A nanobody against a TRAM domain-containing protein

The target is a TRAM domain-containing protein from Verrucomicrobiota, and the sequence used here may be just one domain of it.

Target sequence: MQRPKVDDQLTLLTDTGKAEALCAEVLDDPAVEDGIILKVLARGSFERGQQCWIEDEDGSKIGATVKGVEPKQTIDTEVTLSAVLPSE

The site is mostly beta strand. It takes in T11, L13, T14, G17, K18 and E20, the loop residues D15 and T16, and a second patch formed by G49, Q51, C52, W53 and G63.

The binder is a nanobody (VHH), numbered sequentially along its chain.

Starting design: QVQLVESGGGLVQAGGSLRLSCAASGSTFNIYVMGWYRQAPGKQREVVATSLSGLPPTYADSVKGRFTISRDNDKNTVDLQMNNLKPEDTADYYCRALKDTGPLSTADYWGQGTQVTVSS

Modelled complex:
Amino acid sequence: MQRPKVDDQLTLLTDTGKAEALCAEVLDDPAVEDGIILKVLARGSFERGQQCWIEDEDGSKIGATVKGVEPKQTIDTEVTLSAVLPSE
Amino acid sequence: QVQLVESGGGLVQAGGSLRLSCAASGSTFNIYVMGWYRQAPGKQREVVATSLSGLPPTYADSVKGRFTISRDNDKNTVDLQMNNLKPEDTADYYCRALKDTGPLSTADYWGQGTQVTVSS
């Protein structure tokens, strides 16, 4: 999977199902080689420590861990994810 | 079109161990989650442990270090090894599978459950 960009439409595959996610921010994780931190806006229930797949429009996937969950004014939730991009 | 059958429940003394097993049959391709849930009398069903294919398993805080989930893809089974059991682990334990059925679409399957009773 290629590095996500702001405004990319992603899908989170979690243990409760699939959720649409809008990419709001992408940062490098300085502690992890090829590591990224994503902030996404998504609907649903999320928990810190949860494992998920992040899937792009092409169906490519990377593994991620939920690092933060911030409910917003609406039913959207800001979810912070850590992931490692493929080195190739 | 997926059937899940749990086994291994029973009565055990506090501090003891049990191994639960769940066998999946039918159209098991595209199952990406298998997991264990439990429901104690008068409480809501809660997650115990989940395994997303290709990712590390996750555990409820109350069972971390005591319970281990494992999958056998050749047998289409998921097991829950429960050690150092406590009376608060008493519940009906349910196997669950989540199948990927397309864009933003999944199908959810549950077993009938197996009872675990932990006496003090």
């Amino acid at each position: 999977m290629q590095r996500p960009k702001v405004d990319d439409q992603l899908t989170l595959l979690t243990d409760t199902g699939k959720a649409e996610a809008l990419c709001a921010e992408v940062l490098d994780d300085p502690a992890v080689e090829d590591g990224i931190i994503l902030k996404v806006l998504a609907r649903g229930s999320f928990e810190r420590g949860q494992q998920c797949w992040i899937e792009d429009e092409d169906g490519s996937k990377i593994g991620a861990t939920v690092k933060g969950v911030e409910p917003k004014q609406t039913i959207d939730t800001e979810v912070t994810l850590s992931a490692v991009l493929p080195s190739e | 079109q997926v059937q899940l059958v749990e086994s291994g429940g029973g009565l055990v003394q506090a501090g003891g161990s049990l191994r639960l097993s769940c066998a999946a049959s039918g159209s098991t391709f595209n199952i990406y989650v298998m997991g264990w849930y439990r429901q104690a009398p008068g409480k809501q069903r809660e997650v115990v442990a989940t395994s997303l294919s290709g990712l590390p398993p996750t555990y409820a805080d109350s069972v971390k270090g005591r319970f281990t989930i494992s999958r056998d893809n050749d047998k289409n089974t998921v097991d829950l090894q429960m050690n150092n059991l406590k009376p608060e682990d008493t519940a009906d334990y349910y196997c669950r599978a989540l199948k990927d059925t397309g864009p933003l679409s999944t199908a959810d399957y549950w077993g009938q459950g197996t009872q675990v009773t932990v006496s003090s």

At the start, its CDR1 lies against target L13 to D15, its CDR2 reaches from D15 across to W53, and its CDR3 runs from D15 to E20. All structures and binding effects here are model predictions, so experiments might show something different. Every mutation is in the binder, and each mutant is made from and compared with the baseline, the best design so far.

1. V33N, in CDR1, sends computed binding sharply down. Binder V33 rests against target D15, whereas the mutant has no reliable pose from which to read contacts. Asparagine could in principle hydrogen-bond to an aspartate, but the result suggests that a compact, nonpolar side chain fits this spot better.

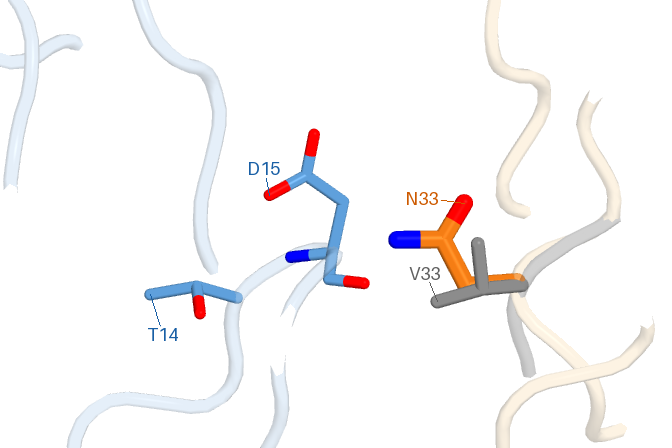
V33N overlaid on the baseline pose near target T14 and D15, with the old side chain gray, the new one orange and target residues blue. The close-ups each come from a single predicted structure, whose polar contacts are dashed; some don't hold up in repeat predictions, and the text doesn't count them.

2. T101V, in CDR3, is expected to hurt badly. Binder T101 makes no lasting contact with the target, yet the mutant cannot be placed with confidence, so contacts do not explain the loss. Valine keeps threonine's shape but lacks its hydroxyl, which may matter to the loop itself.

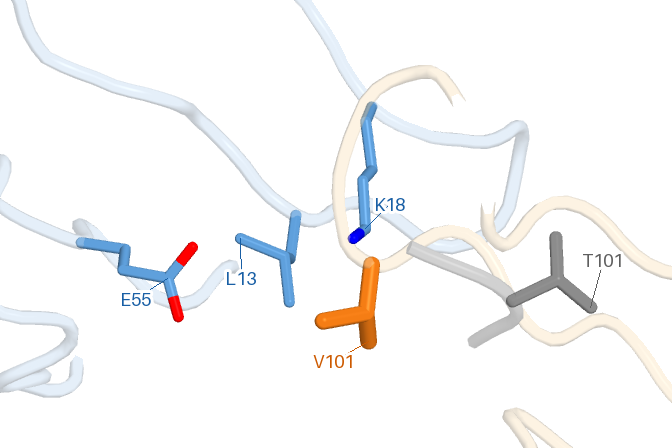
T101V overlaid on the baseline pose near target L13, K18 and E55.

3. With S53E in CDR2 and S105T in CDR3, computed binding goes up. Binder residue 53 hydrogen-bonds to target W53 through its backbone both before and after, and residue 105 only grazes target K18 in either form. These unchanged contacts do not account for the gain, and neither mutation can be credited alone. Both are carried forward in the new baseline.

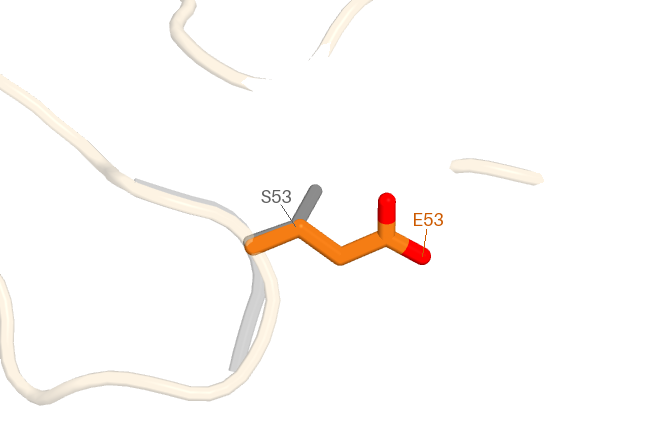
S53E, with no target residue close enough to be drawn.

4. L104G and T106S, both in CDR3, together bring computed binding far down. Binder L104 lies against target E20, and T106 against G17 and K18. The smaller replacements only brush the target, G104 at T11 and K18 and S106 at G17 and K18. The pose shifts, binder Y32 loses its hydrogen bonds to the backbone of target T14 and G17, and binder T58 leaves Q51. Stripping carbon from this part of the loop probably removes support for the wider interface.

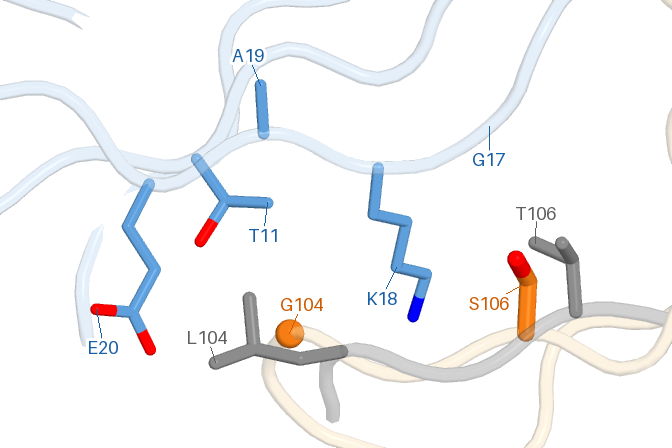
L104G and T106S beside target T11, G17, K18, A19 and E20.

5. T58R, in CDR2, leaves computed binding about level. Binder T58 sits against target Q51, while the longer arginine forms salt bridges with D15 and E47 and touches Q50. Binder L52 also gains contact with target W53. However, binder Y32 loses its packing on L13 and its hydrogen bonds to the T14 and G17 backbone. The gains and losses appear to cancel, and the baseline keeps T58.

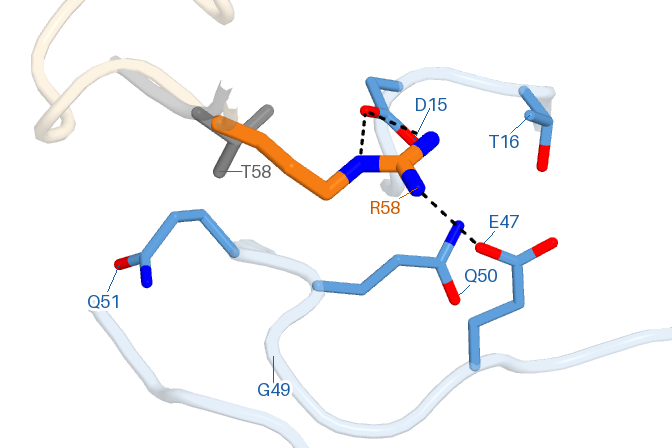
T58R among target D15, T16, E47, G49, Q50 and Q51.

6. The CDR3 pair L98P and P103V is expected to hurt a great deal. In the baseline, binder L98 covers target T16, and P103 lightly touches T11 and K18. No dependable pose emerges for the mutant. Proline restricts the backbone, so adding one and removing another could reshape the loop, though the two effects cannot be separated here.

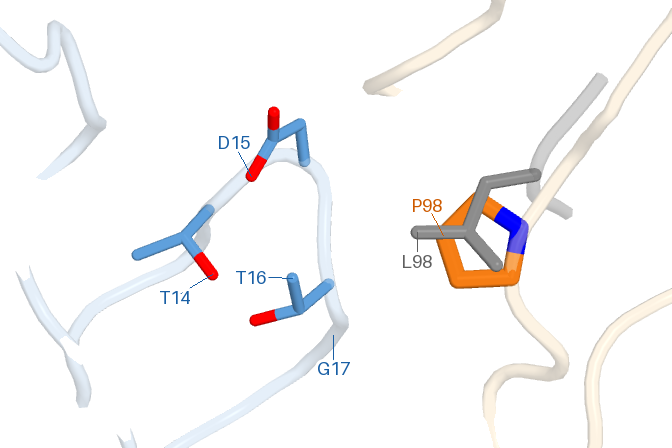
L98P beside target T14, D15, T16 and G17.

7. Computed binding goes down steeply with T106N in CDR3. Binder T106 fits against target G17 and K18, which asparagine hardly reaches. Binder Y32 again loses its hydrogen bonds to the T14 and G17 backbone, and binder L52 comes off D15. Both asparagine and the serine of mutant 4 lack threonine's branched shape and methyl group, which may be what seats this position on the strand.

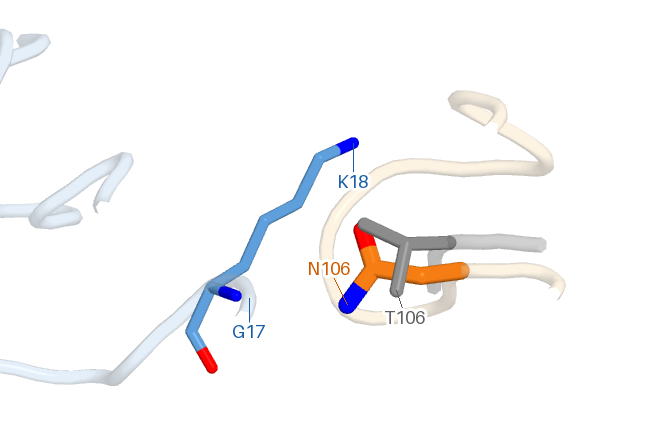
T106N beside target G17 and K18.

8. V33N, now on the baseline carrying S53E and S105T, again drives computed binding far down. The valine's contact with target D15 gives way to a complex with no trustworthy pose. Seeing the same result in two backgrounds strengthens the inference that asparagine is a poor fit here.

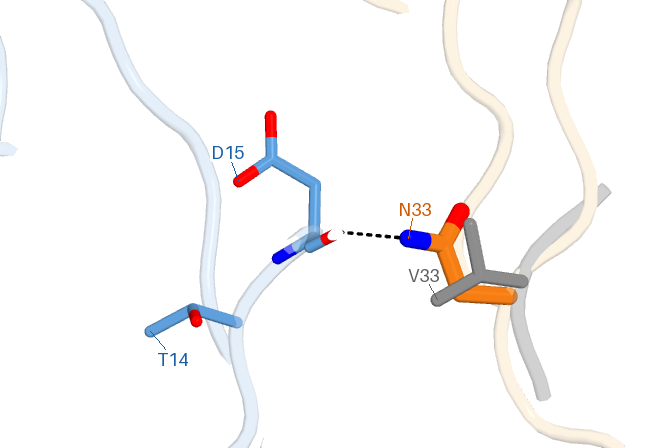
V33N beside target T14 and D15.

9. P103T, in CDR3, is expected to hurt severely. Binder P103 only skims target T11 and K18, yet the threonine mutant has no settled pose. So little contact is unlikely to explain so large a loss. More probably the proline ring holds the loop in shape, which would also fit mutant 6.

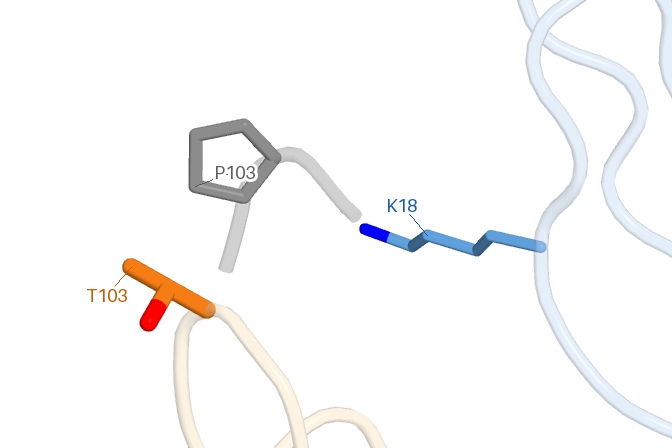
P103T overlaid on the baseline pose near target K18.

10. Combining T50K in CDR2 with P103D in CDR3 takes computed binding a long way down. Binder T50 both touches and hydrogen-bonds to target D15, while P103 just brushes T11 and K18. The mutant's pose is uncertain. Lysine complements the charge of D15 but may be too long for the space. Since losing P103 could be enough by itself, this says little about position 50.

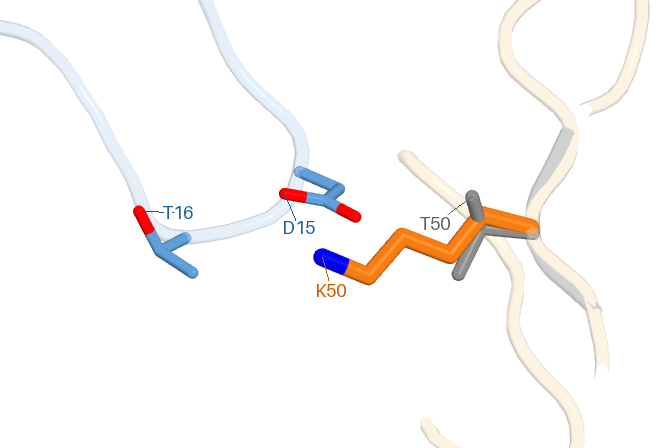
T50K overlaid on the baseline pose near target D15 and T16.

11. T50S and L55I, both in CDR2, are expected to hurt heavily. Binder T50 engages target D15, and L55 nestles against target Q51, C52 and W53, but the mutant yields no reliable placement. Both changes look conservative: serine keeps the hydroxyl while dropping a methyl, and isoleucine moves leucine's branch nearer the backbone. Close shape matching may matter at either position or both.

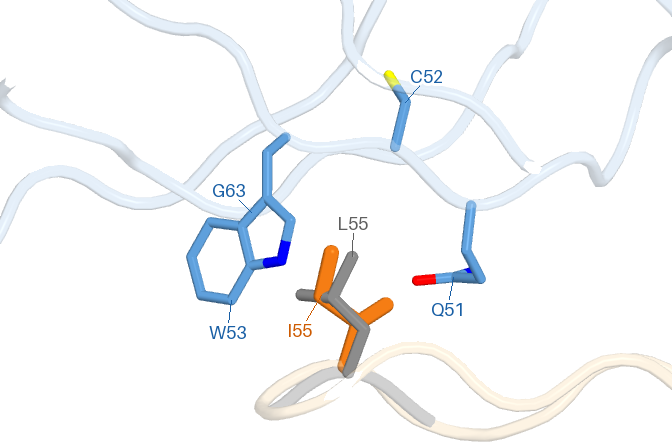
L55I overlaid on the baseline pose near target Q51, C52, W53 and G63.

12. With L55K in CDR2 and G102N in CDR3, computed binding drops sharply. The baseline has binder L55 on the target's Q51 to W53 patch and the backbone of G102 hydrogen-bonded to K18; the mutant has no clear pose. Lysine brings a charge to a contact made by a nonpolar side chain, and asparagine may crowd a turn suited to glycine. Either could be responsible.

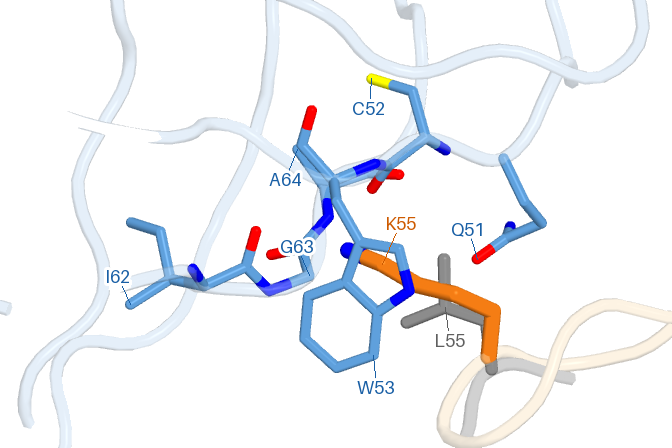
L55K overlaid on the baseline pose near target Q51, C52, W53, I62, G63 and A64.

13. L55P, in CDR2, is expected to hurt. Proline still contacts target Q51 and W53 but misses C52, which leucine reaches. Binder L52 picks up target W53 and loses D15, binder T58 loses Q51, and binder L98 loses T16. Binder D100 also comes close to target E55, a like charge. Leucine's reach seems to fill this patch better and keep the other contacts aligned. The baseline retains L55.

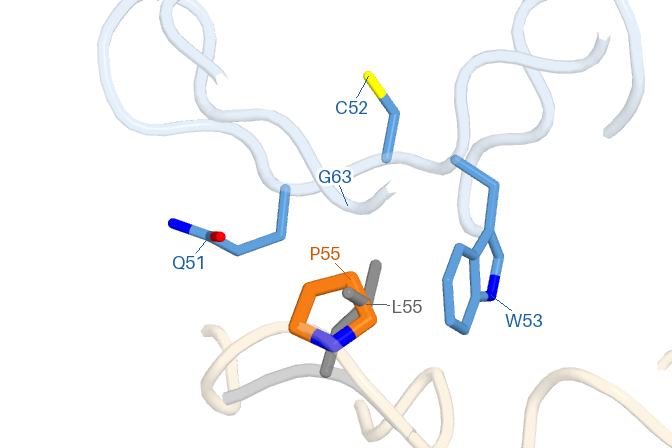
L55P beside target Q51, C52, W53 and G63.

14. Computed binding goes far down for L52T in CDR2 together with L104E in CDR3. Binder L52 spans target T14, D15 and C52, and L104 lies on E20. The mutant cannot be docked convincingly. Threonine offers less nonpolar surface between the two patches, and glutamate would put a negative charge next to that of E20. Both explanations are plausible, and neither is tested alone.

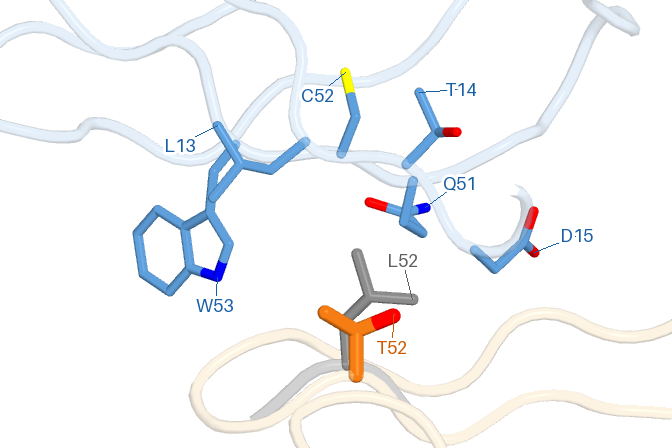
L52T beside target L13, T14, D15, Q51, C52 and W53.

15. G102S and L104Y, both in CDR3, are expected to do major harm. Binder G102 makes its backbone hydrogen bond to target K18 and L104 meets E20, whereas the mutant's position is unresolved. Serine may restrict the turn, or tyrosine may be too bulky. Every replacement tried at these positions comes with a second mutation, so their individual roles remain uncertain.

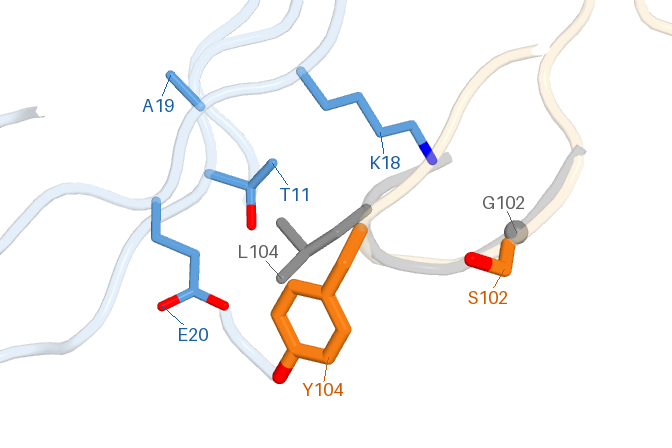
L104Y and G102S beside target T11, K18, A19 and E20.

16. P56V in CDR2 plus L98T in CDR3 pulls computed binding steeply down. Binder P56 only grazes target Q51, while L98 rests on T16, and the mutant has no credible pose. Losing proline may loosen CDR2, and threonine, like the proline of mutant 6, may be too short to cover T16. The blame cannot be assigned to one.

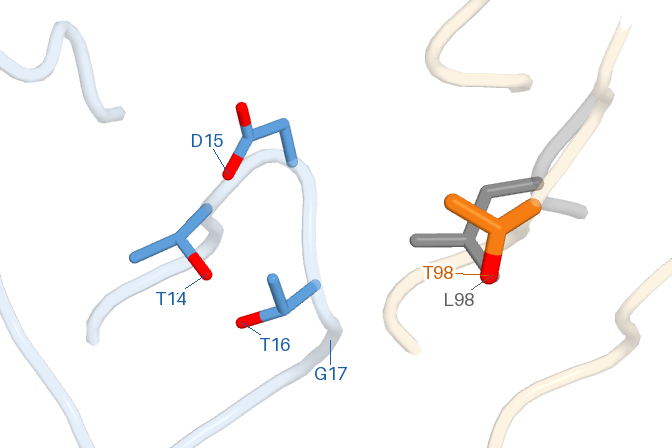
L98T overlaid on the baseline pose near target T14, D15, T16 and G17.

17. L52I, in CDR2, makes computed binding go up. Isoleucine keeps leucine's contacts with target T14 and D15 and touches Q51 in place of C52. Elsewhere, binder D100 stops packing against K18, although their salt bridge remains. With the same size and nonpolar character but an earlier branch, isoleucine probably fits between the two patches more snugly. This mutant becomes the baseline.

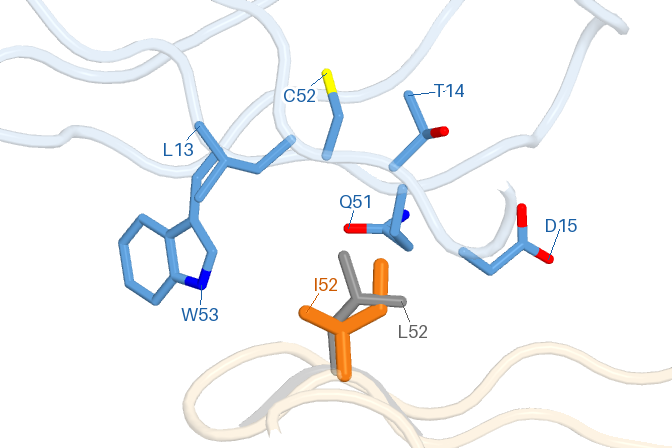
L52I beside target L13, T14, D15, Q51, C52 and W53.

The best design overall is mutant 17, which carries L52I, S53E and S105T. Its computed binding is far above that of the starting design, and its interface is predicted with moderate confidence.

Final design: QVQLVESGGGLVQAGGSLRLSCAASGSTFNIYVMGWYRQAPGKQREVVATSIEGLPPTYADSVKGRFTISRDNDKNTVDLQMNNLKPEDTADYYCRALKDTGPLTTADYWGQGTQVTVSS

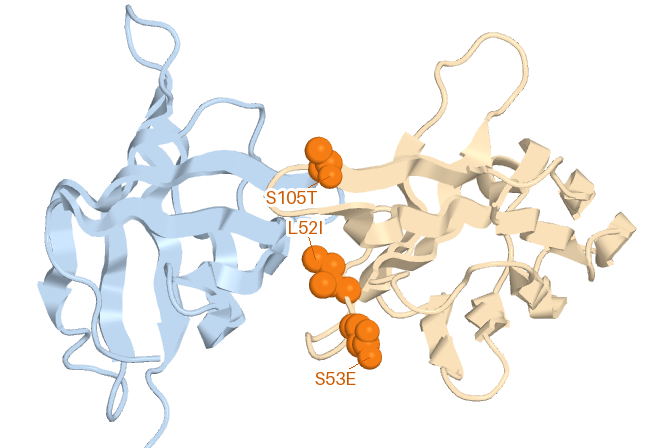
The whole final complex, with the target pale blue, the binder pale orange and the side chains changed by L52I, S53E and S105T as orange spheres.

The predictions favor a binder that surrounds the target's D15 and T16 loop with closely fitting side chains. Binder V33, T50 and I52 lie against D15, R96 hydrogen-bonds to its backbone, L98 covers T16, and Y32 rests on L13 while hydrogen-bonding to the T14 backbone. Position 33 prefers valine to asparagine, and position 52 isoleucine to leucine. On the target's Q51 to W53 patch, the favored arrangement is a nonpolar leucine at binder 55, with T58 alongside and a backbone hydrogen bond from E53, a residue that helps as part of a pair with T105.

Along target K18 and E20, the predictions favor keeping CDR3 much as it is: acidic D100 for the salt bridge, G102 with its backbone hydrogen bond, nonpolar L104 and branched T106. Binder T101 and P103 are worth keeping despite having little or no target contact. The case for T50, L98, G102 and L104 is less direct, since they change only in pairs. The changes to avoid are asparagine at 33 or 106, proline at 55, valine at 101 and loss of the proline at 103. Extra salt bridges from position 58 bring no predicted gain when Y32's contacts are lost with them.